Tuning a nanobody against a nuclear transport factor 2 family protein

The target is a nuclear transport factor 2 family protein from Rheinheimera, or possibly one domain of it.

Target sequence: MISLNPTIASYWHAFNRHDTEALLSCFDPEAVLLYQNQIWVGCADIQRWQHQHQQQLQLVGAAEQAGQTLVQAKAGQQVWCYMFALQDGKISRLIVEPGVAA

The binder is a 124-residue nanobody that starts as: QVQLQESGGGLEQAGDSLRLSCAASGLTISRYMMGWFRQAPGKEREFVAYISRSGGDTYYTNSVKGRFTISRDNAKNTVYLQMNSLKPEDTAVYYCARLDPNEDLDSEENNFYWGQGTQVTVSS

Modelled complex:
Amino acid sequence: MISLNPTIASYWHAFNRHDTEALLSCFDPEAVLLYQNQIWVGCADIQRWQHQHQQQLQLVGAAEQAGQTLVQAKAGQQVWCYMFALQDGKISRLIVEPGVAA
Amino acid sequence: QVQLQESGGGLEQAGDSLRLSCAASGLTISRYMMGWFRQAPGKEREFVAYISRSGGDTYYTNSVKGRFTISRDNAKNTVYLQMNSLKPEDTAVYYCARLDPNEDLDSEENNFYWGQGTQVTVSS
Repeated sequence: MISLNPTIASYWHAFNRHDTEALLSCFDPEAVLLYQNQIWVGCADIQRWQHQHQQQLQLVGAAEQAGQTLVQAKAGQQVWCYMFALQDGKISRLIVEPGVAA
Repeated sequence: QVQLQESGGGLEQAGDSLRLSCAASGLTISRYMMGWFRQAPGKEREFVAYISRSGGDTYYTNSVKGRFTISRDNAKNTVYLQMNSLKPEDTAVYYCARLDPNEDLDSEENNFYWGQGTQVTVSS
């Protein structure tokens, strides 16, 4: 079991259940999601992004430092690197990039 | 009459520096997150950089990190993009944008407001 900040743990729980309302509640209203050089700003944009990326991800590892959490997750051979920045207990920025297959 | 007017584009050599400006009228940029995007011929418009309302939070696409700097002067209602170490692949029309959070969850469109663009051409 990977120990995560409660907000980030809630994000993963909501993401893997495809629970849009719970997912959006994890984000700051002005949050920015960067996915492979595409930018999504605010809850409606992030909802559209989530609808395009509905897959189950298995957490591989996490590291935490000074308000930033890096999470590696995978589906089959595809590895993703998630970089969470938190502000006042909400995700203010999330960066998602493909990683190297483990 | 809301308008974002980009300026400062031009023809440069690889390795040169160039500073783009985005002057706003009809809106007060201090209320908004602002960004720069670019569109090369035959390609889709892509994100370059954003800056928070206060100016304290910035982020850059990987291909420009360490070379480009976004900044804002809210008193002059202007956003800047300082572009150093220019490369031919930086050739594009550069657009300034107001990045407004879309709070209408039923909407199929974002609330970005775009400038007219300024051409940057970098020759080798």

The site centers on target strand residues V32, L34, I39 and V41, bordered by charged E30, R93 and E97 and a helix carrying A44, D45 and R48. Numbering runs sequentially along each chain, without an antibody scheme, and every mutation is in the binder. All structures and binding effects here are computed, and none has been tested experimentally. Each step is compared with the running best, initially the starting design, and only gains are kept.

Q: What does R53→L/Y59→D/E108→A/F112→L do?

A: It is predicted to diminish binding sharply, leaving no reliable pose. In CDR2, R53 originally forms a salt bridge with target E30, while Y59 lies against target L34, R93 and I95. In CDR3, F112 covers target I39 and V41, and E108 only grazes target R48. Losing a charge pair and two rings could all hurt, but the effects can't be separated.

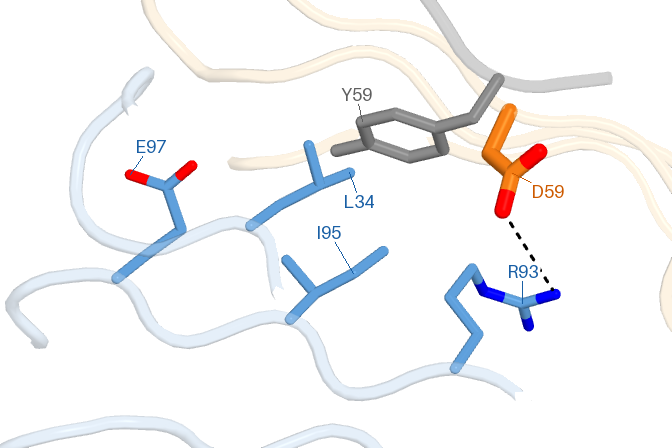
Y59→D near target L34, R93, I95 and E97, with the old side chain gray, the new one orange and target residues blue. Dashes in these pictures mark polar contacts in a single prediction; only those that persist from model to model count as bonds in the text.

Q: How about Y50→M/E109→Q?

A: The modelled interaction gets much weaker, with no dependable placement. CDR2's Y50 rests on target V32 and R93 and hydrogen-bonds to the latter, whereas CDR3's E109 hardly reaches target R48. That makes the lost tyrosine the likelier cause.

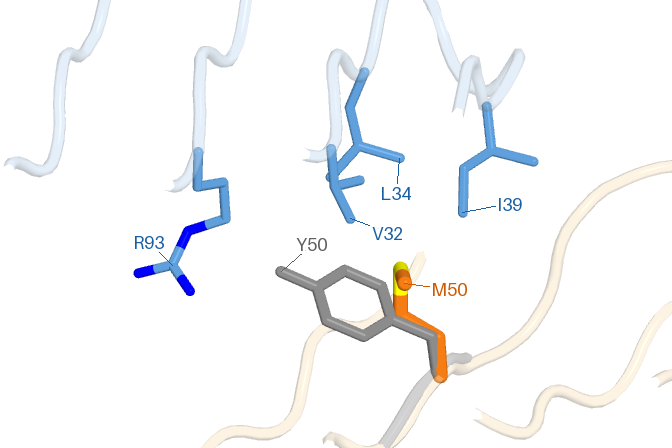
Y50→M overlaid on the earlier pose, with target V32, L34, I39 and R93.

Q: What happens with Y50→F alone?

A: A large predicted loss follows, again without a convincing pose. Phenylalanine keeps the ring and removes only the hydroxyl, so this design seems to rely on that group, perhaps for its hydrogen bond to target R93.

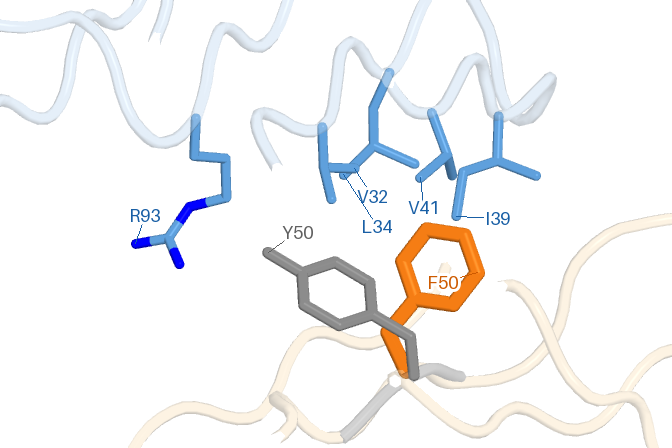
Y50→F overlaid on the earlier pose, with target V32, L34, I39, V41 and R93.

Q: And N110→R, in CDR3?

A: This is predicted to boost binding. The asparagine only brushes target D45 and R48. Arginine, longer and positively charged, forms a salt bridge with D45 and a hydrogen bond to the backbone of target I39, which plausibly explains the gain. R110 joins the running best.

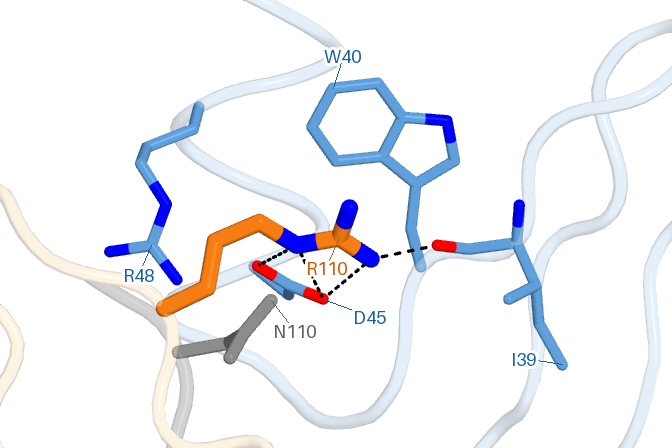
N110→R beside target I39, W40, D45 and R48.

Q: What comes of S107→F?

A: The modelled interaction weakens. CDR3's S107 has a backbone hydrogen bond with target R48. Phenylalanine leans on R48 instead, and binder L105 loses its contact with target A44. The bulky ring may be nudging the loop out of place.

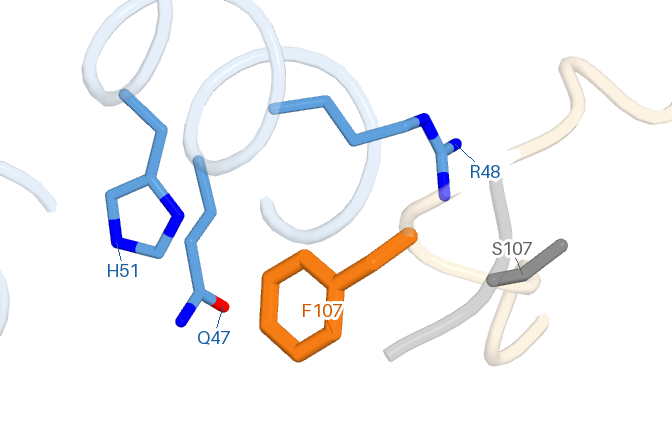
S107→F near target Q47, R48 and H51, with the old binder overlaid on the new pose.

Q: How does N102→G/E103→D/L105→Y/D106→N fare?

A: It brings a predicted gain. In this stretch of CDR3, Y105 keeps leucine's contacts with target C43 and A44 and its backbone hydrogen bond to target Q47, while adding packing against target L24 and Q47. Binder D104 gains a backbone hydrogen bond to target R48. G102 and D103 merely skim target A44, and N106 makes no lasting contact. The broader ring may help, though so could a reshaped loop. All four mutations carry forward.

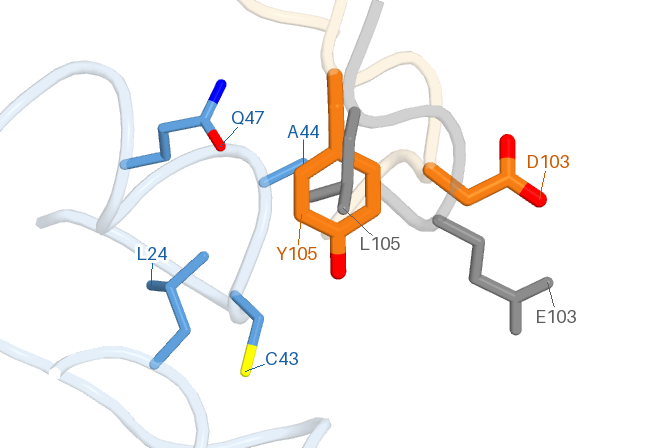
L105→Y and E103→D with target L24, C43, A44 and Q47.

Q: What about R53→A/Y105→L/E109→G?

A: Predicted binding drops. Alanine gives up the salt bridge to target E30, and leucine holds none of Y105's helix contacts. Binder D104 loses its bond to target R48, and binder R110 comes off target W40. New backbone hydrogen bonds, from binder G109, F47 and G102 to target R48, N37 and V41 respectively, apparently fail to compensate.

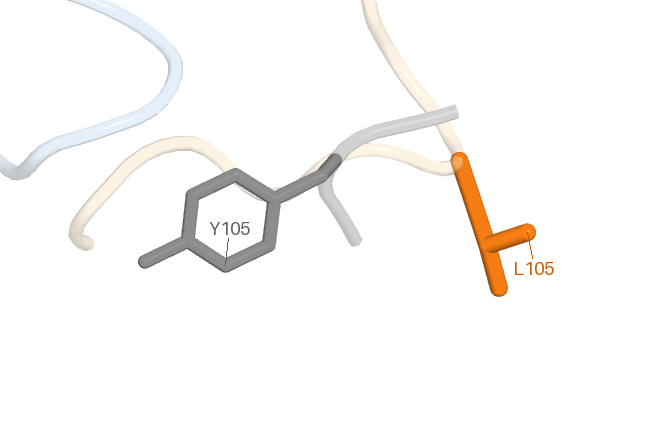
Y105→L with the old binder overlaid on the new pose, and no target residue near enough to draw.

Q: What is the effect of D57→E/Y105→Q/R110→Y?

A: The predicted loss is severe, and no pose is trustworthy. Tyrosine cannot replace R110's charge pairing with target D45, and glutamine lacks the ring that Y105 lays on the target helix. Glutamate keeps the charge that CDR2's D57 offers target R93, but at a longer reach. Any of these could contribute.

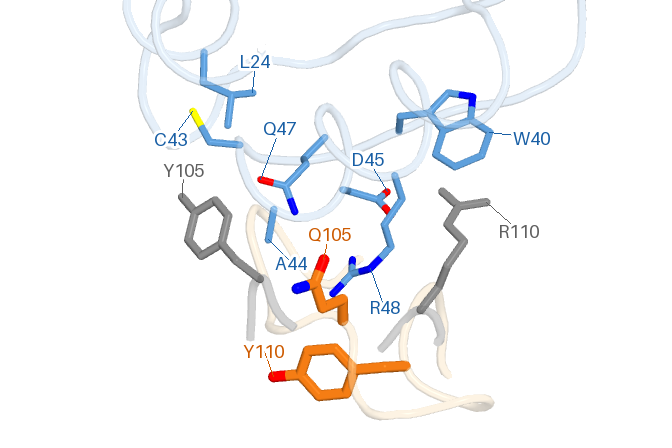
R110→Y and Y105→Q overlaid on the earlier pose, with target residues including L24, W40, D45 and Q47.

Q: Where does D104→R/F112→H lead?

A: To a weaker modelled interaction. R104 trades the backbone bond to target R48 for a salt bridge with target E21 and packing on target L24, C43 and A44. It seems to displace binder Y105, which loses its hold on target C43, A44 and Q47. The more polar H112 keeps target V41 and hydrogen-bonds to target D45, but leaves target I39. A new salt bridge does not guarantee a net gain.

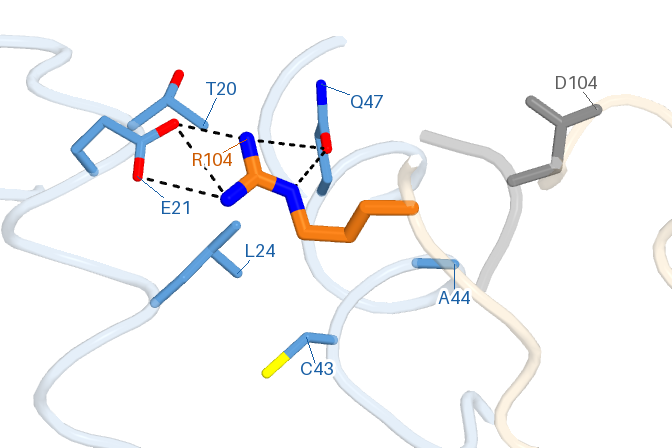
D104→R among target T20, E21, L24, C43, A44 and Q47.

Q: How does R53→K/L99→I/F112→W turn out?

A: The modelled interaction gets stronger. Lysine preserves the salt bridge to target E30. In CDR3, I99 and W112 both sit on target V41, although position 112 no longer covers target I39 and binder R110 leaves target W40. Framework residues R45, F47 and N62 gain hydrogen bonds to target Q38, N37 and E97 respectively. The binder may be seating better overall, with no single mutation clearly responsible. All three stay.

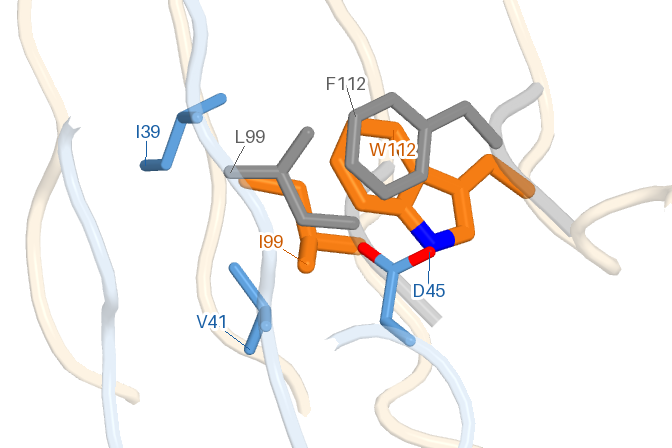
F112→W and L99→I with target I39, V41 and D45.

Q: What does Y59→Q/D104→S change?

A: It is expected to boost binding. Q59 still lies against target L34 and R93 but misses I95, and S104 just grazes target A44, without the bond to R48. Framework T61 and N62 pick up contacts with target N37, while binder R45 and F47 lose their recent hydrogen bonds. Even binder Y50's bond to target R93 goes, so it isn't essential in every design. These trades don't clearly explain the gain. Both mutations enter the running best.

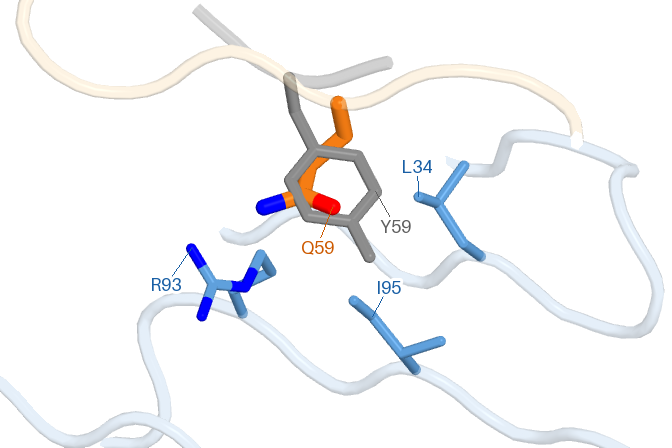
Y59→Q beside target L34, R93 and I95.

Q: What happens with Y50→D/N106→F/S107→L?

A: Predicted binding falls steeply, and the pose becomes uncertain. Y50 now covers target V32, L34 and I39, a nonpolar patch poorly suited to a small, charged aspartate. N106 and S107 have little contact to lose, though bulky replacements could disturb CDR3.

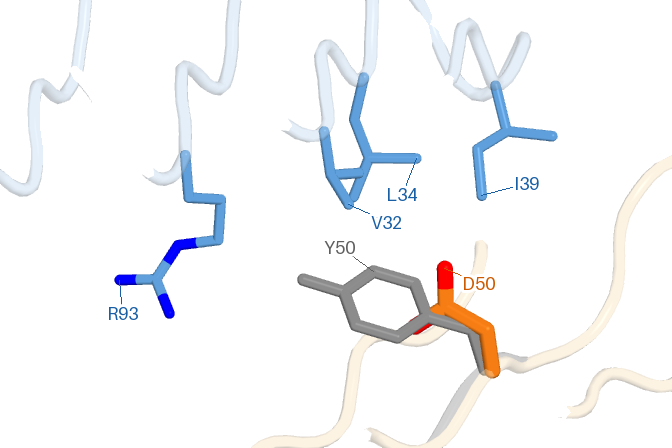
Y50→D overlaid on the earlier pose, with target V32, L34, I39 and R93.

Q: And K53→I/I99→T/G102→R/R110→N?

A: The result is a predicted loss. I53 cannot pair with target E30, although R102 supplies a replacement salt bridge. T99 scarcely reaches target V41, and binder W112 loses that contact too. N110 gives up the bonds to target D45 and I39, undoing an earlier gain. Restoring one charge pair appears too little to offset all this.

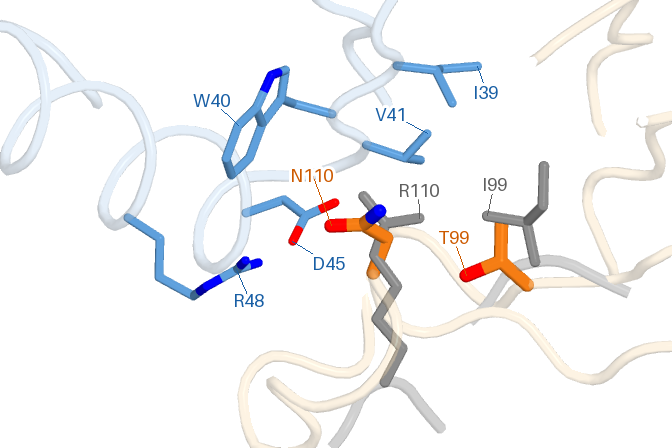
R110→N and I99→T with target I39, W40, V41, D45 and R48, the old binder overlaid on the new pose.

Q: How does K53→A/Q59→Y/W112→F do?

A: The modelled interaction gets far weaker. The pose shifts, with Y59 regaining target I95 and F112 touching target I39 instead of V41. Binder Y50 recovers its bond to target R93, but binder T61 and N62 lose contacts with target N37. Both the salt bridge and binder P101's packing at target E30 disappear. Since Y59 and F112 served in earlier designs, A53 is a natural suspect, though untested alone.

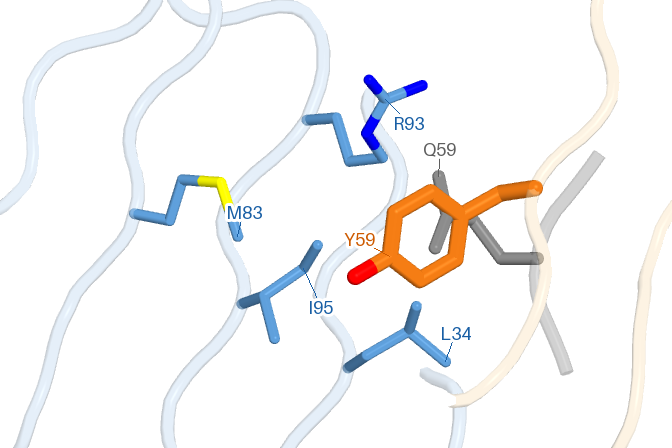
Q59→Y near target L34, M83, R93 and I95.

Q: What follows from S104→M/N106→V/R110→A?

A: A large predicted loss, with no credible pose. S104 and N106 contribute little direct contact, while R110 bonds to target D45 and the I39 backbone. Alanine's side chain can do neither, which is probably the main cost.

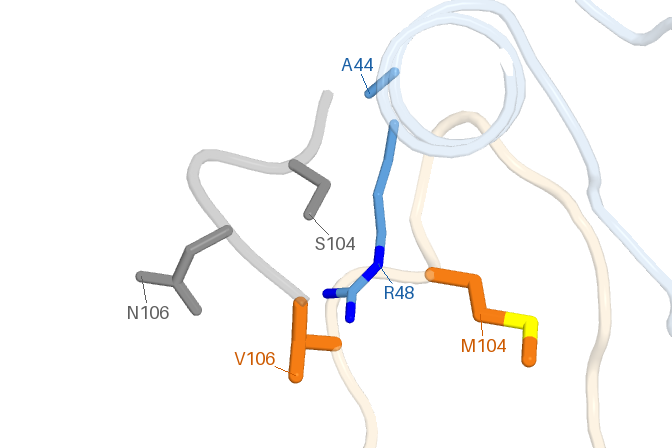
S104→M and N106→V overlaid on the earlier pose, with target A44 and R48.

Q: What about Y50→W/P101→F/D103→M?

A: This is predicted to diminish binding greatly, and the binder finds no reliable placement. Tryptophan may crowd Y50's spot on target V32, L34 and I39. CDR3's P101 fits against target E30 and V41, and replacing it adds bulk while removing a backbone constraint. D103 has no consistent contact to lose.

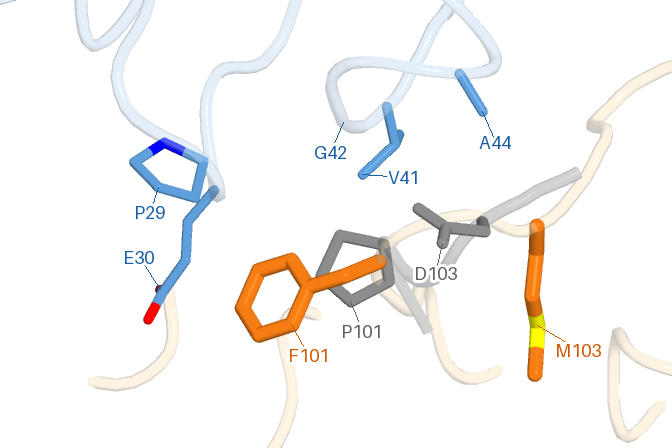
P101→F and D103→M near target P29, E30, V41, G42 and A44.

The best design overall is the one reached with Y59→Q/D104→S. It has a confidently modelled interface and is predicted to bind far better than the start. It carries R53→K/Y59→Q/L99→I/N102→G/E103→D/D104→S/L105→Y/D106→N/N110→R/F112→W.

Final sequence: QVQLQESGGGLEQAGDSLRLSCAASGLTISRYMMGWFRQAPGKEREFVAYISKSGGDTQYTNSVKGRFTISRDNAKNTVYLQMNSLKPEDTAVYYCARIDPGDSYNSEERNWYWGQGTQVTVSS

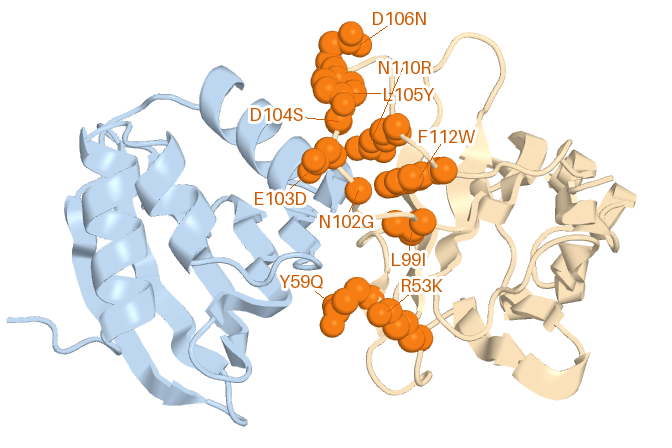
The final complex, with the target pale blue, the binder pale orange and side chains that differ from the start as orange spheres.

So what does this target want? The predictions favor nonpolar cover for its strands: binder M33, F37, F47 and Y50 over target V32, L34 and I39, and binder I99, P101 and W112 around target V41. Around that core they favor complementary charges, with lysine or arginine at binder 53 for target E30, aspartate at 57 for target R93, and arginine at 110 for target D45. That arginine is the only gain traced to a single mutation. Polar binder residues complete the edge, with Q59 against target L34 and R93, and T61 and N62 at target N37, the latter also reaching E97. Binder Y105 arrives with a gain but is not among the final design's main contacts.

The predictions argue against replacing binder Y50, removing the positive charge at 53 or 110, or adding bulk at 107. The evidence is firmest where a mutation is tried alone, at 50, 107 and 110.